# Reviewing a nanobody against EthD: swaps at the Met135 ridge and the strand beside it

The target is EthD, a protein associated with ethyl tert-butyl ether degradation, from Mesorhizobium sp. L-2-11; the sequence used may be one domain of it.

Target sequence: MIGCLRAVIPRMRDIDGWAFRPSFGRRRPTLRLVHSPFGQGMNQPMFTRTALFEGKILEGQEDAFFSAVEERLLPIWQRLPRVQDVRLYKPVRRDADAPEIFLVLEIDYPSIEAIEEAMASPERELAKSAHEAIMPMYEGRHYHLVSLRLANFLAASG

The site joins a helical stretch, running from Lys128 through Glu132 to Met135 and Pro136, to a neighboring strand from Tyr138 to His144. Met135 and Pro136 offer a greasy surface. Arg49, Arg124, Lys128 and Arg141 bring positive charge, while Glu132 and Glu139 bring negative charge.

The binder is a nanobody of 122 residues, numbered sequentially along the chain rather than by an antibody scheme.

Starting binder sequence: QVQLVESGGGLVQAGASLRLSCAASGSFDSSDVSFMGWYRQAPGKQRELVAAISIGSGEINYADSVKGRFTISRDRAKNMVYLQMNSLKPEDTAVYYCNFKVFYEDRNEASWGQGTQVTVSS

Predicted starting complex, target first:
Amino acid sequence: MIGCLRAVIPRMRDIDGWAFRPSFGRRRPTLRLVHSPFGQGMNQPMFTRTALFEGKILEGQEDAFFSAVEERLLPIWQRLPRVQDVRLYKPVRRDADAPEIFLVLEIDYPSIEAIEEAMASPERELAKSAHEAIMPMYEGRHYHLVSLRLANFLAASG
Amino acid sequence: QVQLVESGGGLVQAGASLRLSCAASGSFDSSDVSFMGWYRQAPGKQRELVAAISIGSGEINYADSVKGRFTISRDRAKNMVYLQMNSLKPEDTAVYYCNFKVFYEDRNEASWGQGTQVTVSS
Repeated sequence: MIGCLRAVIPRMRDIDGWAFRPSFGRRRPTLRLVHSPFGQGMNQPMFTRTALFEGKILEGQEDAFFSAVEERLLPIWQRLPRVQDVRLYKPVRRDADAPEIFLVLEIDYPSIEAIEEAMASPERELAKSAHEAIMPMYEGRHYHLVSLRLANFLAASG
Repeated sequence: QVQLVESGGGLVQAGASLRLSCAASGSFDSSDVSFMGWYRQAPGKQRELVAAISIGSGEINYADSVKGRFTISRDRAKNMVYLQMNSLKPEDTAVYYCNFKVFYEDRNEASWGQGTQVTVSS
């Protein structure tokens, strides 16, 4: 999935990422010392660990659920080591045959190693314990996707 | 990998008691269980929480409609969870489902039983 971040990122001009060049198909990326090829220039590729909560919030519990997420979970997530950003999304529409996702959490890290450090931290254990506060309010499961940010694309003419 | 089987339902008169049991089996580490709950669903209604135990915190939650009448408990050694239902009302008529939430590494999975019918006649 191509990430779609609309922050204060400058308009992209003259991006020369070796991964996007014509006739690129036979190249191998250089290990370890390769800076991100996707528009960041030097180094520090951004990784996002996305938690997807699949199921549904129980009837009558939606306000309490999101209040508990914001009040009890978000402060812990913001203190995870190496965290660069935390974003919460409440899905409001989906295709009929898509998984029923009721909460999306995105946390940005500078590297896979940073994610591993965060997952091994005491703050992670606090987050697991605090998550129990919302478990009575929903039915379902949650799981994760870790993504490398390939580029930010601004809308044309916008 | 968690299999849940509910039992103890039946047809009773208003004011009676029932005790529901839920047995968990299968390939899982009991220390990874984070949540045990009872839910119910009446015909034409959405499934609702009845009672739950949050394992790490020890918090117990009850729906307002059952507070003081129902008691959730568990037997840690046998991987059992129970729902003692006293002073039953016709409004308690529903299929009752047991639910466990279990962590597998970092993800959390929910398991459900097939349900047990409770019918309370006036």

In the starting complex, the binder's first loop (CDR1) set Ser34 and Phe35 against target Met135, with Phe35 also reaching Pro136. The second loop (CDR2) met target Glu132 through Ser54, Gly56 and Ser57. The third (CDR3) covered the strand: Lys101 and Phe103 lay near Met135, Asp106 paired with target Arg49 and Arg124, and Glu109 paired with target Arg141.

Everything said here about structure and binding was computed, not observed, and whether any of these designs binds is unknown. Each mutant was compared with the baseline, the best design up to that point, and replaced it only if it was predicted to do better.

## Tryptophan in place of Phe35

This mutant made one swap in CDR1, tryptophan in place of Phe35. It was far less likely to bind, by the model, and the baseline stood. Phe35 had rested on target Met135 and Pro136; the model could not place the tryptophan with confidence. Tryptophan is larger than phenylalanine, so the space here may be too tight for it.

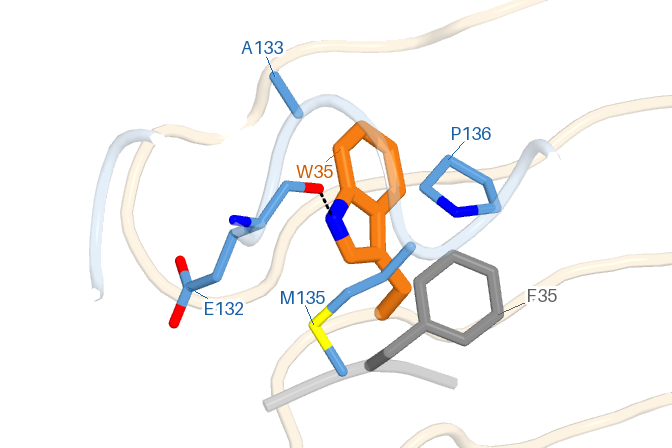
Tryptophan in place of binder Phe35, near target Glu132, Ala133, Met135 and Pro136; the old side chain is gray, the new one orange and the target's residues blue. Throughout, dashed lines are the polar contacts of just the one model drawn; the discussion ignores those that don't recur across predictions.

## Threonine in place of Phe103

Here threonine took the place of Phe103 in CDR3. Predicted affinity fell, and the swap was dropped. Phe103 had lain against target Lys128, Met135 and His142, whereas threonine kept only a slight touch on Met135. New hydrogen bonds from Asp106 and Asn108 to the strand did not make up for it. The likely reason is the loss of a large aromatic surface.

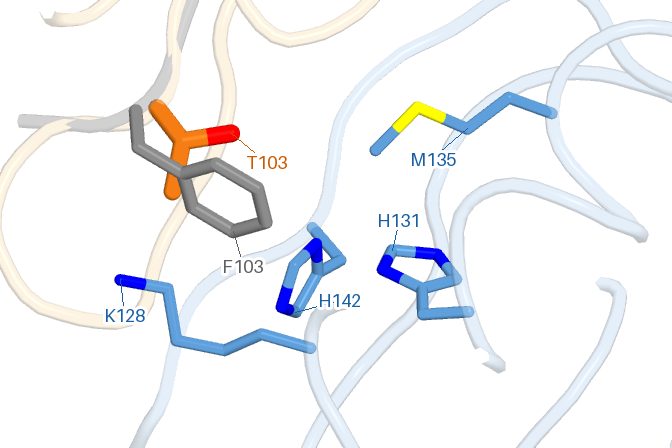
Threonine in place of binder Phe103, near target Lys128, His131, Met135 and His142.

## Asparagine in place of Ser34

The next mutant put asparagine in place of Ser34 in CDR1. The swap was predicted to be beneficial, and it joined the baseline. Ser34 had touched only target Met135; asparagine lay against both Met135 and Glu132. Its longer polar side chain probably suits a spot where a greasy residue and a charged one sit side by side.

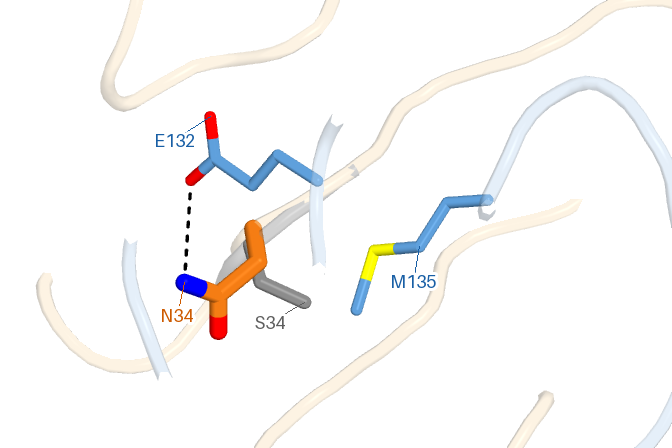
Asparagine in place of binder Ser34, near target Glu132 and Met135.

## Aspartate in place of Phe35, phenylalanine in place of Ile55

Two swaps came together: aspartate in place of Phe35, and phenylalanine in place of Ile55 in CDR2. The pair was predicted to be strongly deleterious, so the baseline kept Phe35 and Ile55. Ile55 had made only marginal contact with target Glu132, and neither new side chain could be placed reliably. A charged aspartate is probably a poor match for Met135 and Pro136, though the share of each swap is unknown.

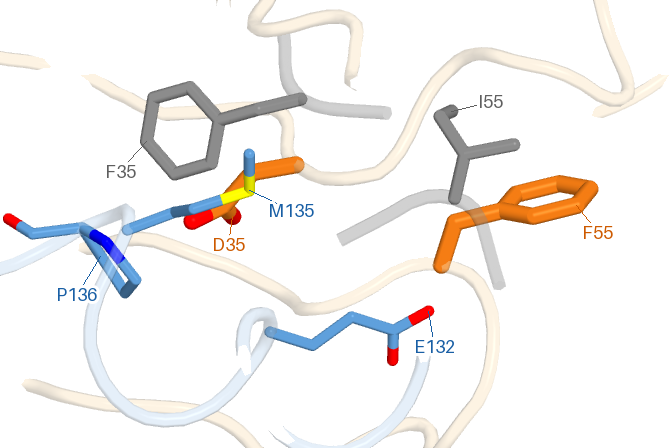
Aspartate in place of binder Phe35 and phenylalanine in place of binder Ile55, near target Glu132, Met135 and Pro136.

## Tryptophan in place of Phe35, leucine in place of Phe103

This mutant combined tryptophan in place of Phe35 with leucine in place of Phe103. Predicted affinity dropped steeply, and neither swap was kept. In the baseline, Phe103 now lay against target Lys128 and His142. Neither replacement had a dependable position in the model, so the contacts say little. Tryptophan at 35 had already done badly alone, which leaves the effect of leucine unresolved.

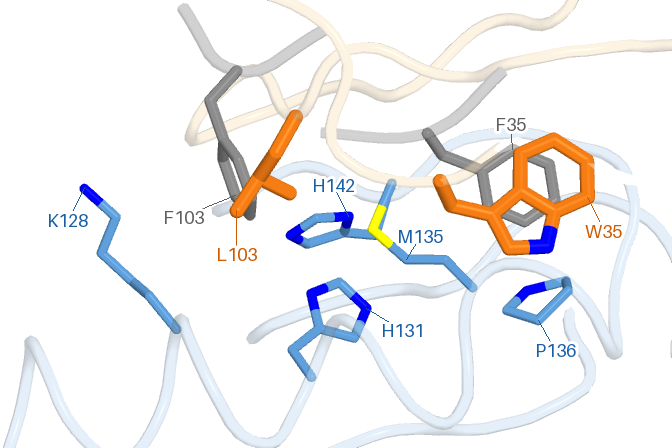
Tryptophan in place of binder Phe35 and leucine in place of binder Phe103, near target Lys128, His131, Met135, Pro136 and His142.

## Leucine in place of Lys101

Lys101, in CDR3, was replaced by leucine. The mutant was much less likely to bind, by the model, and was set aside. The lysine side chain had hydrogen-bonded to the target's backbone at Met135 and Tyr138 while lying along both residues. Leucine's placement was uncertain, but its side chain cannot form hydrogen bonds, which may be what cost it.

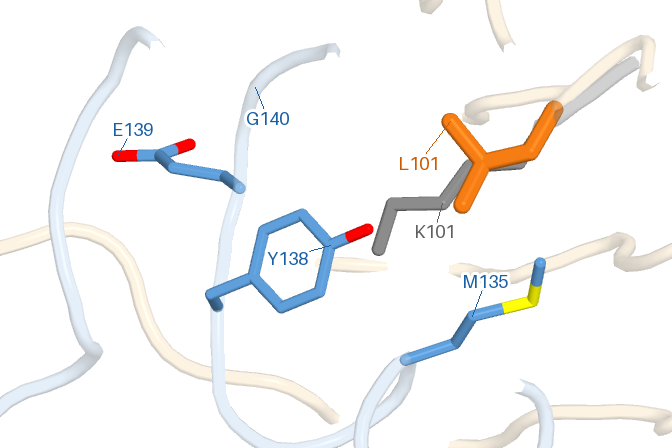
Leucine in place of binder Lys101, near target Met135, Tyr138, Glu139 and Gly140.

## Leucine in place of Phe35, valine in place of Ile55

Two milder swaps were paired: leucine in place of Phe35 and valine in place of Ile55. Together they were predicted to be severely deleterious, and the baseline did not change. Yet leucine still rested on target Met135 and Pro136, valine kept the faint contact with Glu132, and Ala52 gained contact with Pro136. The contacts therefore do not explain the fall, and the two swaps cannot be separated.

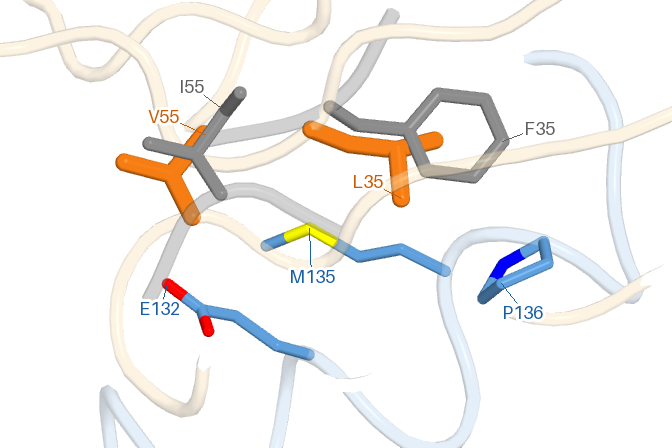
Leucine in place of binder Phe35 and valine in place of binder Ile55, near target Glu132, Met135 and Pro136.

## Asparagine in place of Lys101

Lys101 was tested again, this time with asparagine. Predicted affinity again fell a long way, and lysine stayed. Asparagine is polar and can hydrogen-bond, but it is much shorter than lysine and carries no charge. With no trustworthy position for it, the best inference is that it could not replace the lysine's reach to the backbone at Met135 and Tyr138.

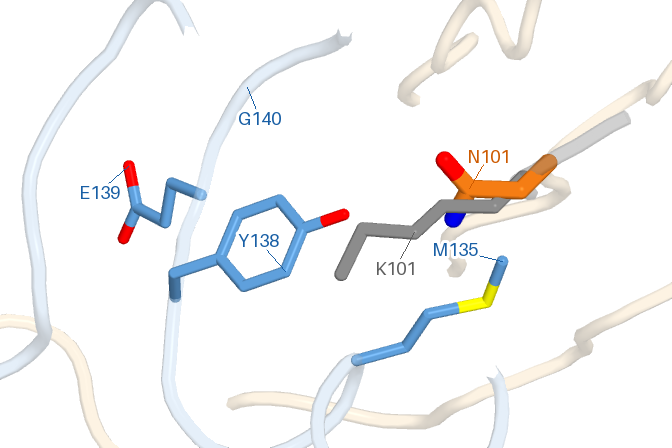
Asparagine in place of binder Lys101, near target Met135, Tyr138, Glu139 and Gly140.

## Glutamate in place of Phe103, tyrosine in place of Asp106

This CDR3 mutant carried glutamate in place of Phe103 and tyrosine in place of Asp106. It was far less likely to bind, by the model, and was not adopted. Glutamate gained salt bridges with target Arg124 and Lys128 but lost His142. Tyrosine lay against Met119 and Arg124, without Asp106's salt bridges to Arg49 and Arg124. Giving up a negative charge between two arginines may have hurt, though the swaps were not tested apart.

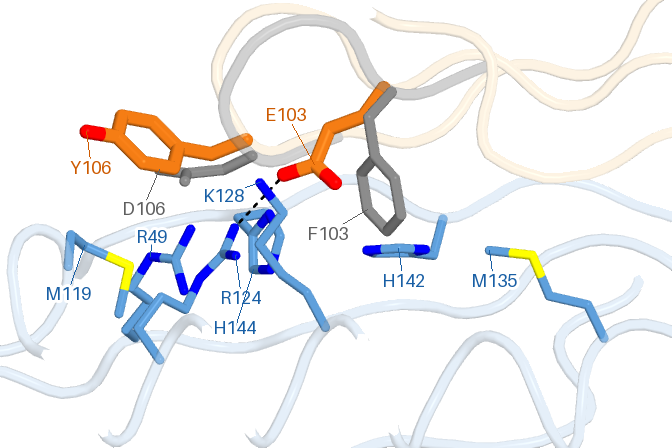
Glutamate in place of binder Phe103 and tyrosine in place of binder Asp106, near target Arg49, Met119, Arg124, Lys128, Met135, His142 and His144.

## Histidine in place of Phe103, glycine in place of Asp106

The same two positions changed again, to histidine in place of Phe103 and glycine in place of Asp106. The combination was predicted to be heavily deleterious, and the baseline held. Neither new residue was positioned with confidence. Glycine has no side chain to pair with target Arg49 and Arg124, a plausible part of the loss, but histidine's share remains unknown.

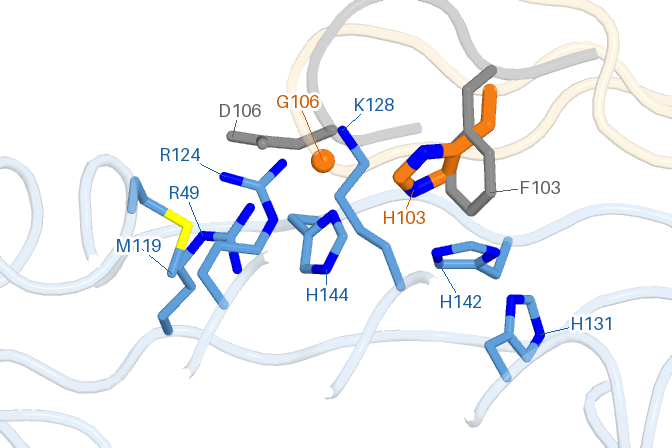
Histidine in place of binder Phe103 and glycine in place of binder Asp106, near target Arg49, Met119, Arg124, Lys128, His131, His142 and His144.

## Serine in place of Phe103, arginine in place of Glu109

Serine replaced Phe103 while arginine replaced Glu109. Predicted affinity collapsed, and both swaps were discarded. Glu109 had formed a salt bridge with target Arg141, so arginine put a positive charge where a negative one had been matched. That reversal probably contributed, as may the loss of the aromatic ring at 103, but neither residue could be placed securely.

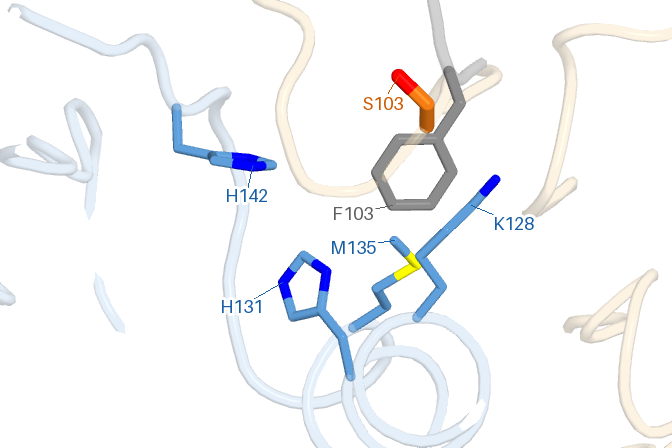
Serine in place of binder Phe103, near target Lys128, His131, Met135 and His142.

## Tryptophan in place of Phe103, aspartate in place of Ala110

This mutant placed tryptophan at Phe103 and aspartate at Ala110, both in CDR3. It was more likely to bind, by the model, and both swaps entered the baseline. Tryptophan kept target Lys128 and His142 and added His131 and Met135. Aspartate's side chain hydrogen-bonded to the backbone of Gly140, where alanine had made only light contact. Some contacts were lost, including Leu49 on Pro136. Wider aromatic cover and the new hydrogen bond may both have helped, but the gain belongs to the pair.

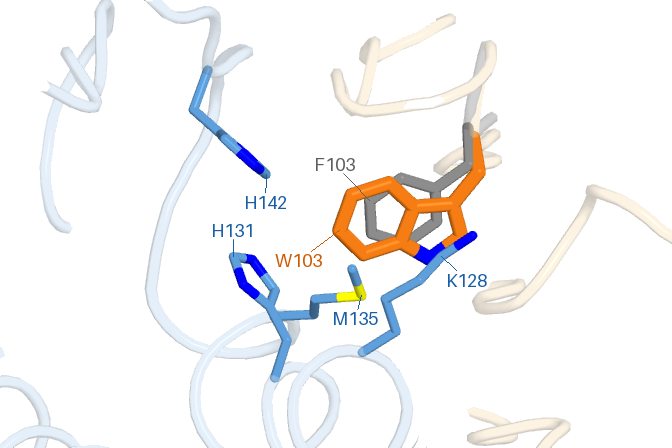
Tryptophan in place of binder Phe103, near target Lys128, His131, Met135 and His142.

## Aspartate in place of Ser54, glycine in place of Ser57

In CDR2, aspartate replaced Ser54 and glycine replaced Ser57. The pair was predicted to be markedly deleterious, and both serines stayed. Glycine at 57 kept its backbone hydrogen bond to target Glu132. Aspartate, however, set a second negative charge close to Glu132, and that repulsion is the likelier cause, though the swaps were never separated.

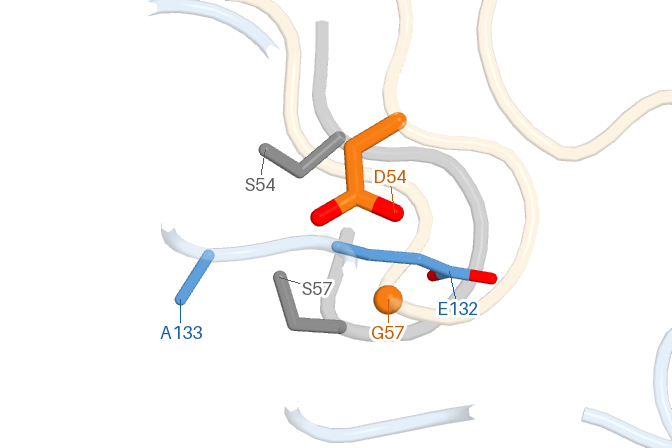
Aspartate in place of binder Ser54 and glycine in place of binder Ser57, near target Glu132 and Ala133.

## Tyrosine in place of Ser54

Tyrosine was tried alone in place of Ser54. Predicted affinity fell sharply, and the swap was rejected. Tyrosine kept contact with target Glu132 and added Pro136, so the contacts alone would not foretell the drop. Its bulk may be awkward in a place that serine filled easily.

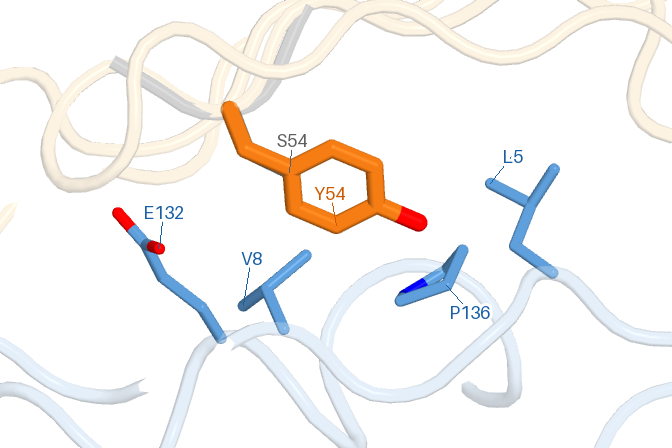
Tyrosine in place of binder Ser54, with the old binder laid onto the new pose, near target Leu5, Val8, Glu132 and Pro136.

## Arginine in place of Asn108

In CDR3, arginine replaced Asn108. The mutant was far less likely to bind, by the model, and asparagine remained. Arginine kept the backbone-to-backbone hydrogen bond with target His142 and added contacts with His131, Met135, Tyr138 and Gly140, while Lys101 lost its contact with Tyr138. A richer set of contacts came with a much poorer prediction, and nothing in them explains why.

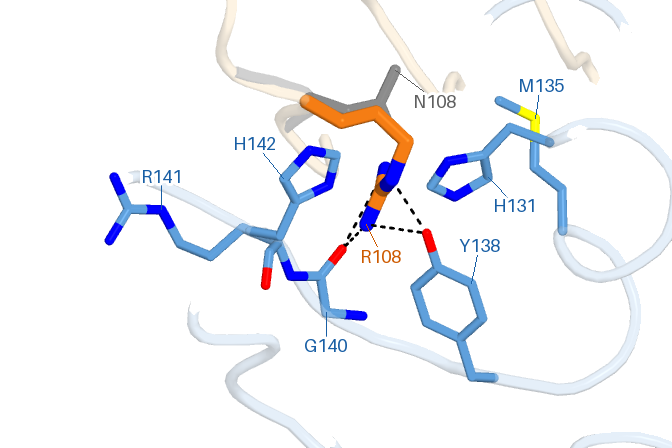
Arginine in place of binder Asn108, near target His131, Met135, Tyr138, Gly140, Arg141 and His142.

## Glycine in place of Ser31, glycine in place of Ser54

Two serines became glycine: Ser31 in CDR1 and Ser54 in CDR2. The pair was predicted to be beneficial and was carried forward. Position 31 had no steady contact with the target before or after. Glycine at 54 eased off Glu132, while Ile55 gained a backbone hydrogen bond to that residue and Leu49 returned to Pro136. Less bulk at 54 may have allowed this, but the swaps were not tested singly.

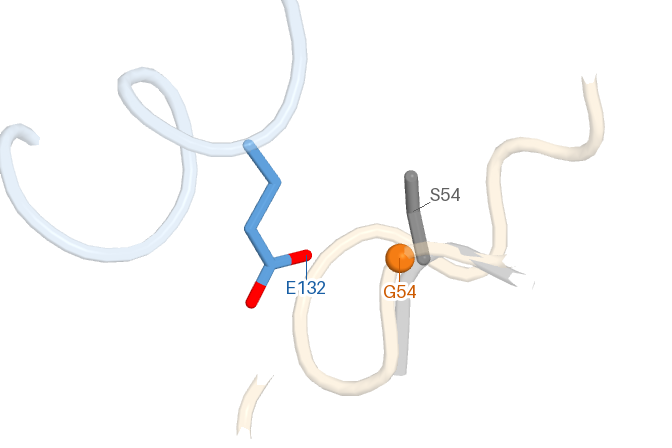
Glycine in place of binder Ser54, near target Glu132.

## The final design

This last mutant was the best overall, and its predicted affinity was far above that of the starting design. It carried Gly31, Asn34, Gly54, Trp103 and Asp110.

Final binder sequence: QVQLVESGGGLVQAGASLRLSCAASGSFDSGDVNFMGWYRQAPGKQRELVAAIGIGSGEINYADSVKGRFTISRDRAKNMVYLQMNSLKPEDTAVYYCNFKVWYEDRNEDSWGQGTQVTVSS

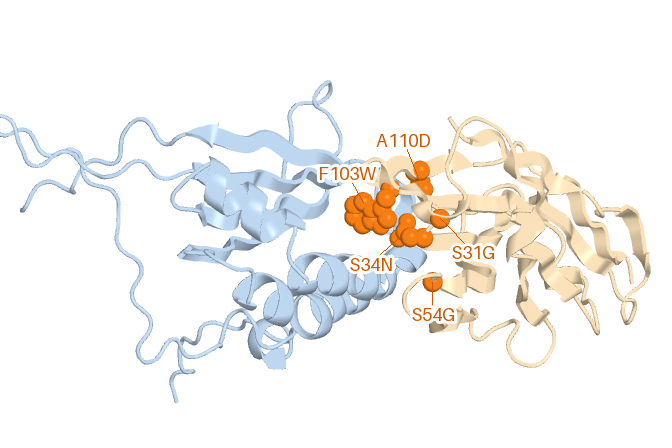
The whole final complex, with the target pale blue, the binder pale orange, and the side chains that differ from the start shown as orange spheres.

## What this target wants from a binder

The predictions favored phenylalanine at position 35, against target Met135 and Pro136. Tryptophan failed there alone, and aspartate and leucine failed in company. Beside it, asparagine at 34 was preferred to serine.

Lysine at 101 looked hard to replace: it is long, charged and able to hydrogen-bond to the target's backbone, and neither leucine nor asparagine sufficed. Position 103 favored a large aromatic side chain by Lys128 and His142. Threonine alone was worse than phenylalanine, while tryptophan did well only in a mutant that also gained Asp110.

Opposite the target's arginines, the model favored keeping acids: Asp106 for Arg49 and Arg124, Glu109 for Arg141. Their replacements were always tested alongside a change at 103, so this advice is tentative. Asparagine at 108 was clearly preferred to arginine.

Near target Glu132, the predictions favored a small, uncharged residue at 54, leaving the CDR2 backbone to make the hydrogen bonds. Tyrosine there did badly alone and aspartate did badly beside another swap; glycine's success was also shared. The broader caution is that added contacts did not guarantee a better prediction, as tyrosine at 54 and arginine at 108 both showed.